The target is an HTH luxR-type domain-containing protein from Actinomycetes: MAEPPAPGVAALTAQEEQIAQLAASGLTNKEIAHRLFLSHRTVGAHLYRVFPKLGVTSRAGLRDALGSGGSGGRAMPSRTPRPPP
The starting binder is a nanobody, numbered sequentially along its chain: EVQLVESGGGVVQPGGSLRLSCAASGSTVSRSVMAWYRQAPGKQRELVALINAGGNIYSADSVKGRFTISRVNAKDTVYLQMNSLRPEDTALYYCYMLRNRRGVLSQYWGQGTLVTVSS

Predicted structure:
């Protein structure tokens, strides 16, 4: 008998990934809700469930938890212009 | 591309200790959420311990004080030190990585290493 897909194979659901990505990029709950056609309360509930899966207690720690502080600080190179082809 | 390979599982008596290892290839572990999950027969997979890219650690209440997650970035390896083992800790233990590349999240799982706690 074929079994249904195994729930929990992914620690974050697809919607949780999407909400976590947007929150980590700096969007507020209201902005995320507007983009995803959800209420801001629903977005908050999703983030609350996401936080323990990322080892954070609040939204403030989310960027650091995901390592999304951007590309590593690059020393400003001496002027090396790279025009696109 | 990203592969996670667990090792260190085995059979141990109650009260014993094991150290699980998870070697990552194709990605670094330092900028990822790394975790150990476990799944006992007939149960759902559950989070055991986690270390995130910022270095914060979380452990499930059922293992607090007994299990310690750690990360050695130079080896791209994550460990789970398991002390004071109990029969209810018997499970397949999976390494997990949540990788973030420029805002795109990807999740990776190892194959699992079996831990059996039995007298």
């Amino acid at each position: 008998m074929a079994e249904p897909p195994a729930p929990g194979v992914a620690a974050l659901t697809a919607q949780e990934e999407q909400i976590a990505q947007l929150a980590a990029s700096g969007l507020t709950n209201k902005e995320i809700a507007h983009r995803l056609f959800l209420s801001h309360r629903t977005v908050g509930a999703h983030l609350y469930r996401v936080f323990p899966k990322l080892g954070v207690t609040s939204r403030a720690g989310l960027r650091d938890a995901l390592g999304s502080g951007g590309s590593g600080g690059r020393a400003m190179p001496s002027r090396t212009p790279r025009p696109p082809p | 591309e990203v592969q996670l390979v667990e090792s260190g599982g085995g059979v141990v008596q109650p009260g014993g200790s094991l150290r699980l290892s998870c070697a990552a290839s194709g990605s670094t572990v330092s900028r990822s959420v790394m975790a150990w999950y476990r799944q006992a027969p007939g149960k759902q997979r559950e989070l055991v311990a986690l270390i995130n890219a910022g270095g914060n650690i979380y452990s499930a209440d059922s293992v607090k004080g007994r299990f310690t997650i750690s990360r050695v970035n130079a080896k791209d390896t994550v460990y789970l030190q398991m002390n004071s083992l109990r029969p209810e800790d018997t499970a397949l233990y999976y390494c997990y990585m949540l990788r973030n590349r420029r805002g795109v999240l990807s999740q990776y799982w190892g194959q699992g290493t079996l831990v059996t706690v039995s007298s």
Throughout this document, structures and effects on binding are computed inferences, not laboratory observations.

## Trial 1: Gly54 and Leu105

The first trial makes two mutations: phenylalanine in place of Gly54, in the second binding loop (CDR2), and histidine in place of Leu105, in the third (CDR3). In the parent, Gly54 shares a backbone-to-backbone hydrogen bond with the target's Asp64, while Leu105 rests against the target's Glu17, Gln21 and Leu66.

The pair is predicted to be strongly deleterious, and the parent is kept. The model no longer settles on a trustworthy arrangement of the two proteins, so there are no new contacts to read. A large ring replacing glycine and a polar ring replacing leucine could each be at fault, and this trial cannot separate them.

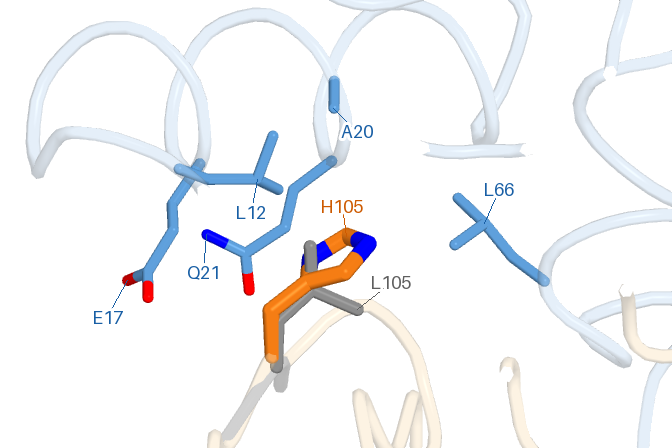
Histidine (orange) in place of Leu105 (gray), laid onto the earlier pose, with the target's Leu12, Glu17, Ala20, Gln21 and Leu66 in blue. Throughout, dashed lines are the polar contacts of just the one model drawn; some don't hold up in repeat predictions, and the text doesn't count them.

## Trial 2: Tyr58 and Gly103

Here leucine goes in place of Tyr58 in CDR2, and proline in place of Gly103 in CDR3. Neither old residue does much: Tyr58 only grazes the target's Pro52, and Gly103 only grazes Gln21.

The double mutant is predicted to be neutral, so the parent stays. Yet the modelled contacts do grow. Leu58 lies against the target's Pro52 and Gly55, the backbone of Pro103 hydrogen-bonds to Gln21, and the binder's Asn100 also gains a hydrogen bond to Gln21. The contacts do not explain why these additions bring no expected gain.

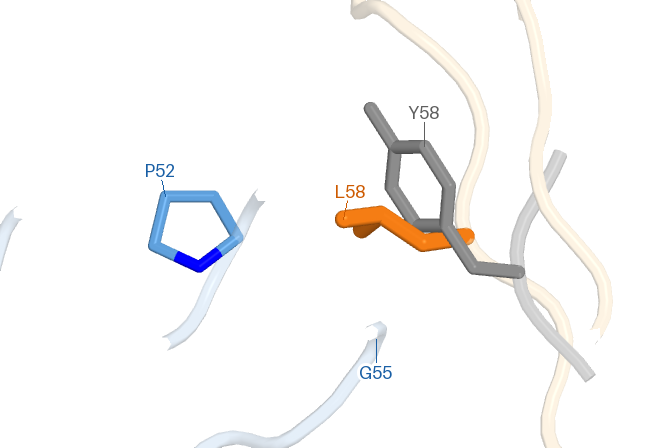
Leucine in place of Tyr58, near the target's Pro52 and Gly55.

## Trial 3: Leu50

This trial has one mutation, phenylalanine in place of Leu50. Leu50 sits in CDR2, where it lies against the target's Lys53 and Leu54.

The mutant is expected to be a much weaker binder, and the parent is unchanged. Confidence in the modelled complex is lost. Both side chains are hydrophobic, so greasiness alone cannot be the issue; the likelier problem is that a bulkier, rigid ring does not fit where leucine does.

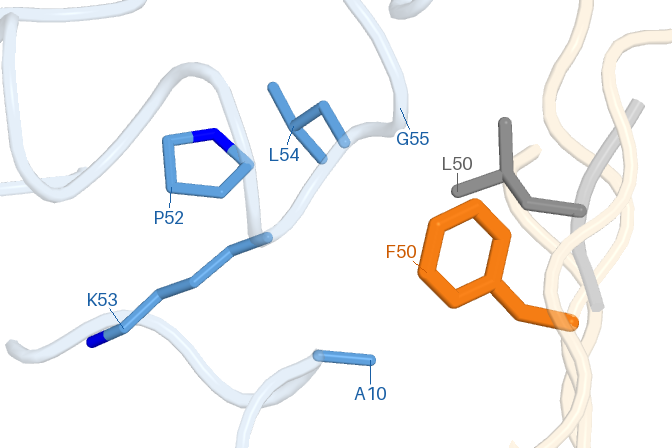
Phenylalanine in place of Leu50, with the target's Ala10, Pro52, Lys53, Leu54 and Gly55.

## Trial 4: Gly54

Position 54 returns, this time alone, with isoleucine in place of Gly54. The glycine has no side chain, and its backbone pairs with that of the target's Asp64.

The mutation is predicted to be strongly deleterious, so the parent keeps its glycine. Once again no reliable pose emerges. A plausible reason is that a bulky, greasy side chain is poorly suited to a spot beside a charged aspartate.

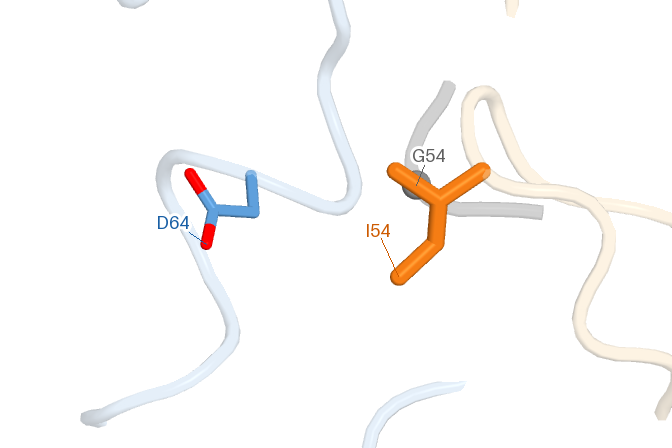
Isoleucine in place of Gly54, beside the target's Asp64.

## Trial 5: Asn100 and Gly103

Two CDR3 mutations come together: methionine in place of Asn100 and asparagine in place of Gly103. In the parent, the side chain of Asn100 hydrogen-bonds to the backbone of the target's Leu66 and also rests against that residue. Gly103 makes only slight contact with Gln21.

The pair is predicted to be beneficial, and both mutations are carried forward into a new parent. Met100 now covers the target's Gln21, Ala24 and Leu66. Asn103 hydrogen-bonds to Gln21 through its backbone and also forms a hydrogen bond with Ser25. Elsewhere, the binder's Val33 and Leu98 gain contact with Leu54, and Leu50 with Gly55. Methionine's longer hydrophobic side chain probably suits Ala24 and Leu66, but the trial does not show how much each mutation contributes.

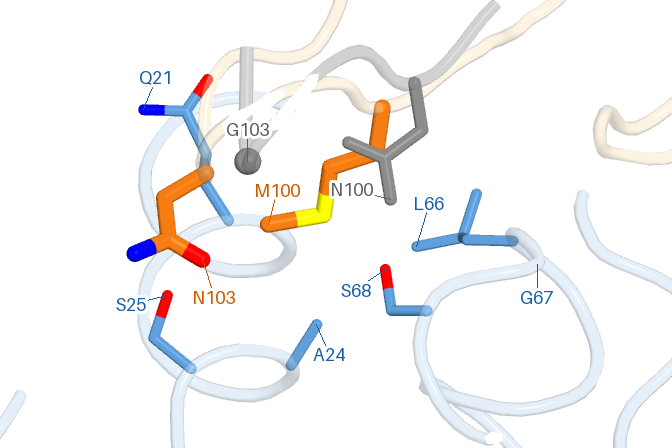
Methionine in place of Asn100 and asparagine in place of Gly103, with the target's Gln21, Ala24, Ser25, Leu66, Gly67 and Ser68.

## Trial 6: Leu105

Glutamine now goes in place of Leu105 in CDR3, with nothing else altered. In the current parent, Leu105 nestles among the target's Glu17, Ala20, Gln21 and Leu66, and its backbone hydrogen-bonds to Gln21.

The mutant is expected to be a far weaker binder, and the parent stands. The model gives no dependable pose. Since glutamine is not much different in size from leucine, the likely trouble is polarity: an uncharged but polar side chain replaces a hydrophobic one next to Ala20 and Leu66.

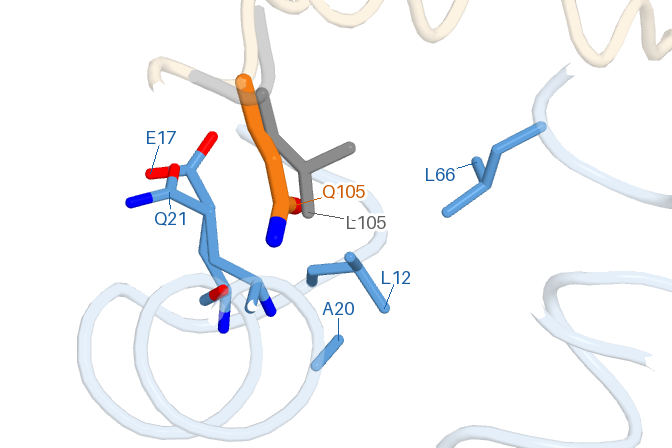
Glutamine in place of Leu105, laid onto the earlier pose, with the target's Leu12, Glu17, Ala20, Gln21 and Leu66.

## Trial 7: Arg31

Attention moves to CDR1, with asparagine in place of Arg31. In this parent's model, the arginine makes only light contact with the target's Leu66 and Gly67.

The mutation is predicted to be deleterious, plainly though not drastically, and it is not kept. Asn31 grazes the same two target residues as the arginine did, so the listed contacts offer no explanation for the drop.

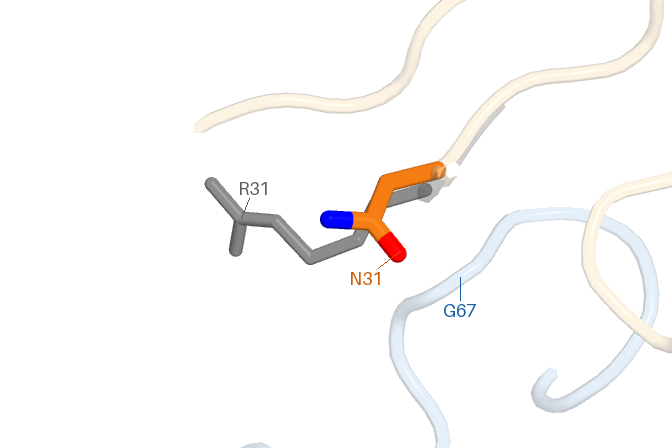
Asparagine in place of Arg31, near the target's Gly67.

## Trial 8: Gly54

This time aspartate goes in place of Gly54, whose backbone still pairs with that of the target's Asp64.

The result is predicted to be strongly deleterious, and glycine remains in the parent. No convincing pose is found. Charge offers a simple reading: the mutation sets a second negative group close to the target's own aspartate, and like charges repel.

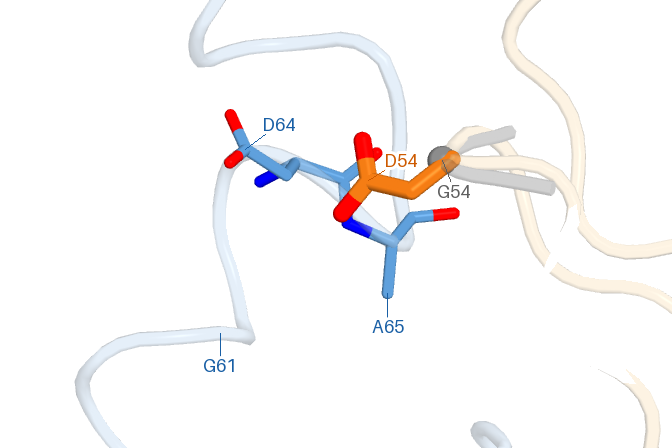
Aspartate in place of Gly54, laid onto the earlier pose, with the target's Gly61, Asp64 and Ala65.

## Trial 9: Leu98 and Arg102

Two CDR3 residues change: tyrosine in place of Leu98 and glycine in place of Arg102. Leu98 sits against the target's Leu12, Leu54 and Leu66, a wholly hydrophobic set of neighbors. Arg102 has no steady contact with the target.

The double mutant is expected to be a much weaker binder, so the parent is retained. The pose becomes unreliable. Tyrosine's larger, partly polar side chain may not suit a site lined with leucines, but the change at Arg102 was not tested separately.

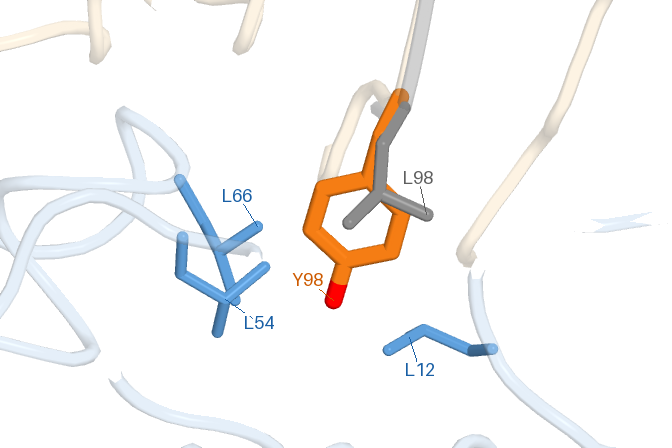
Tyrosine in place of Leu98, laid onto the earlier pose, with the target's Leu12, Leu54 and Leu66.

## Trial 10: Val33 and Asn56

The mutations are tyrosine in place of Val33 in CDR1 and glycine in place of Asn56 in CDR2. Val33 rests on the target's Leu54, while Asn56 barely reaches Gly55.

Together they are predicted to be strongly deleterious, and neither is adopted. The modelled complex loses its confident arrangement. Val33 has the more substantial contact, and tyrosine is much larger than valine, so crowding is a reasonable suspicion, though not an isolated cause.

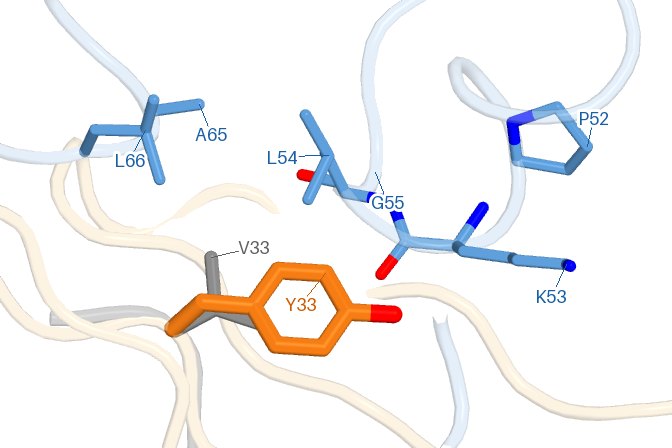
Tyrosine in place of Val33, laid onto the earlier pose, with the target's Pro52, Lys53, Leu54, Gly55, Ala65 and Leu66.

## Trial 11: Tyr58

Position 58 in CDR2 is revisited with asparagine in place of Tyr58. In the current parent, the tyrosine has no steady contact with the target.

This mutation is predicted to be beneficial, and asparagine joins the parent. The side chain of Asn58 now hydrogen-bonds to the backbone of the target's Pro52. A compact polar side chain can apparently use a backbone partner that tyrosine leaves unused.

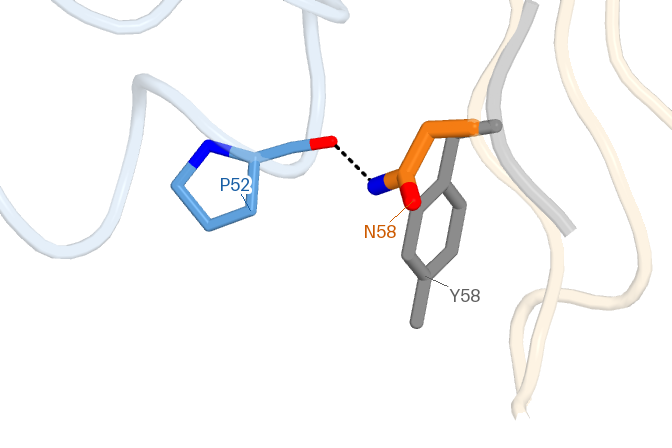
Asparagine in place of Tyr58, beside the target's Pro52, with the old binder laid onto the new pose.

## Trial 12: Leu50 and Asn52

Two CDR2 residues change at once: proline in place of Leu50 and glycine in place of Asn52. Leu50 lies against the target's Lys53, Leu54 and Gly55. The side chain of Asn52 hydrogen-bonds to the backbone of Leu54 and Gly55, and it also touches Ala65.

The pair is expected to be a far weaker binder, and the parent is left alone. No trustworthy pose survives. Glycine has no side chain with which to replace asparagine's hydrogen bonds, and proline offers less hydrophobic reach than leucine; either loss, or both, could matter.

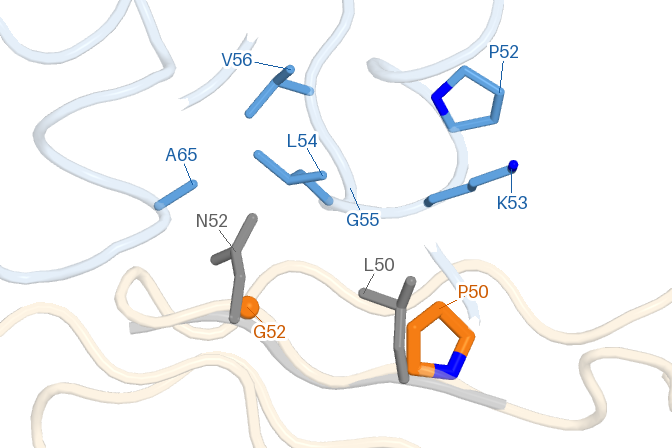
Proline in place of Leu50 and glycine in place of Asn52, laid onto the earlier pose, with the target's Pro52, Lys53, Leu54, Gly55, Val56 and Ala65.

## Trial 13: Gln107

Near the end of CDR3, arginine goes in place of Gln107. The glutamine's side chain hydrogen-bonds to the backbone of the target's Leu12.

The mutant is expected to be a stronger binder, and Arg107 becomes part of the parent. It gives up the bond to Leu12 but forms a salt bridge with the target's Glu17. The binder's Glu46 also gains contact with Gly8, while Tyr96 loses its contact with Ala11 and Asn103 its backbone hydrogen bond to Gln21. The attraction between opposite charges probably outweighs these losses.

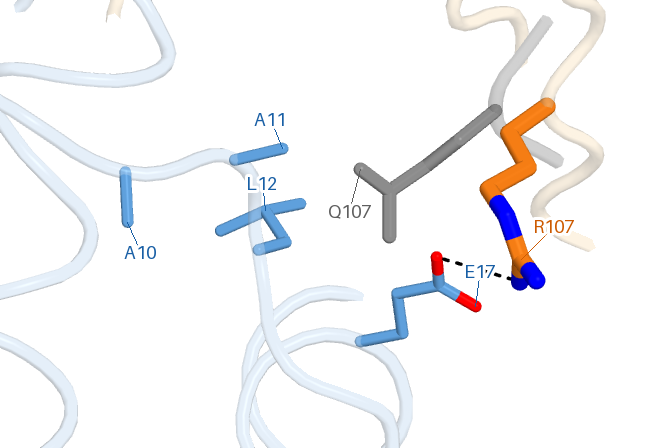
Arginine in place of Gln107, with the target's Ala10, Ala11, Leu12 and Glu17.

## Trial 14: Gly54

Asparagine is now placed at position 54 in place of Gly54, which still shares its backbone hydrogen bond with the target's Asp64.

The mutation is predicted to be neutral, so the parent keeps glycine. Asn54 rests against Asp64, but the backbone hydrogen bond is no longer seen. Elsewhere, the binder's Ala53 touches Ala65, and Met100 gains a backbone-to-backbone hydrogen bond with Leu66. Asparagine is close to aspartate in size but carries no charge, which fits the idea that repulsion hurt the aspartate mutant.

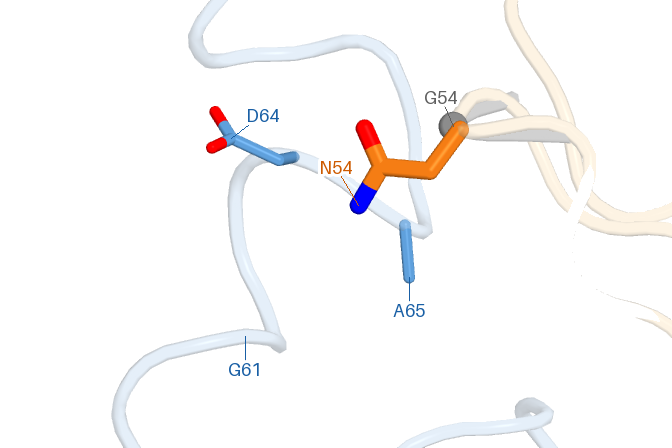
Asparagine in place of Gly54, with the target's Gly61, Asp64 and Ala65.

## Trial 15: Leu50 and Gly54

Tyrosine goes in at two CDR2 positions, in place of Leu50 and in place of Gly54. Leu50 covers the target's Lys53, Leu54 and Gly55; Gly54 pairs through its backbone with Asp64.

The double mutant is predicted to be strongly deleterious, and the parent remains. The model cannot place it with confidence. Two bulky aromatic side chains probably crowd this part of the interface, though their separate effects are unknown.

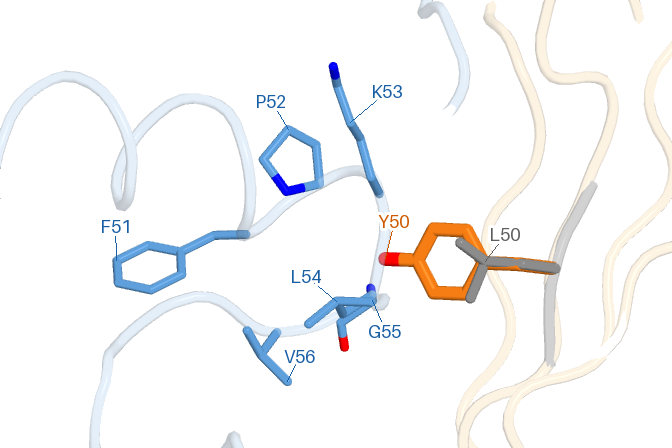
Tyrosine in place of Leu50, laid onto the earlier pose, with the target's Phe51, Pro52, Lys53, Leu54, Gly55 and Val56.

## Trial 16: Arg31

The CDR1 arginine is tested again, with leucine in place of Arg31. In the current parent, the arginine's side chain hydrogen-bonds to the backbone of the target's Gly67 and lies against that residue.

The mutation is predicted to be neutral and is not adopted. Leu31 only skims Leu66 and Gly67, and the binder's Val33 loses its contact with Leu54. Why these losses carry no expected cost is unclear from the contacts, but a positive charge does not appear essential here.

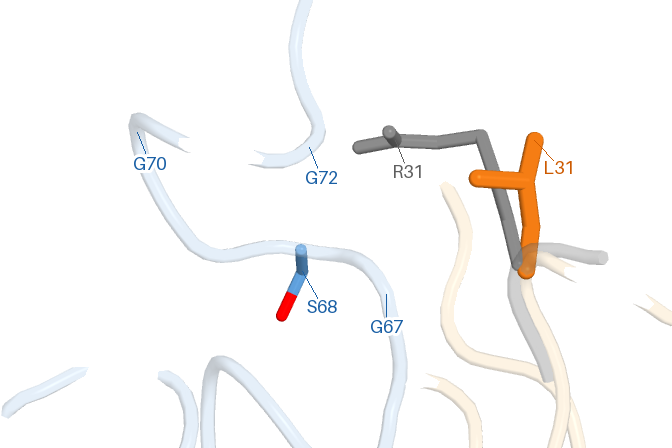
Leucine in place of Arg31, with the target's Gly67, Ser68, Gly70 and Gly72.

## What this target wants from a binder

The best design overall is the parent left after the Gln107 mutation. It carries Asn58, Met100, Asn103 and Arg107, and is expected to be a far stronger binder than the starting nanobody: EVQLVESGGGVVQPGGSLRLSCAASGSTVSRSVMAWYRQAPGKQRELVALINAGGNINSADSVKGRFTISRVNAKDTVYLQMNSLRPEDTALYYCYMLRMRRNVLSRYWGQGTLVTVSS

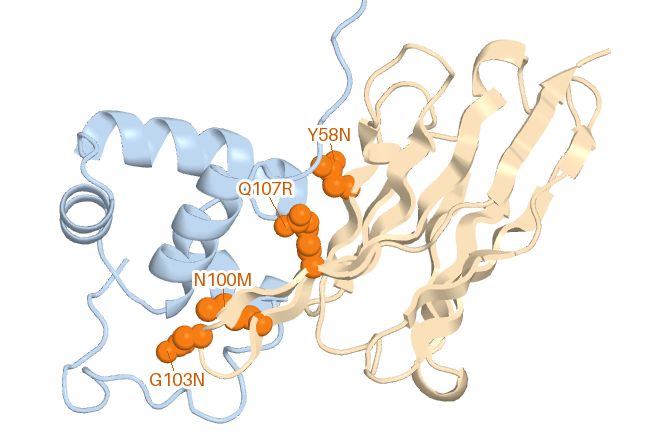
The whole final complex, with the target in pale blue, the binder in pale orange and the side chains that differ from the start as orange spheres.

The predictions favor a hydrophobic core of fitted, non-aromatic side chains. Leucine at 50 meets the target's Lys53, Leu54 and Gly55, and phenylalanine alone there is predicted to be costly. Leucine at 105 meets Glu17, Gln21 and Leu66, where glutamine alone fares badly. Leu98 and Val33 look worth keeping too, but their tyrosine mutants were tested only alongside other changes.

Around that core, polar groups appear useful where they find a partner. Asn58 reaches the backbone of Pro52, and Arg107 pairs with the negative charge of Glu17. Asn52 bonds to the backbone of Leu54 and Gly55, though its importance was never isolated. Met100 and Asn103 are favored as a pair, with the credit still shared.

Position 54, beside Asp64, calls for something small and uncharged: glycine serves, asparagine is tolerated, and isoleucine and aspartate are best avoided. At 31, arginine and leucine are predicted to be equivalent and asparagine worse, for reasons the contacts leave open.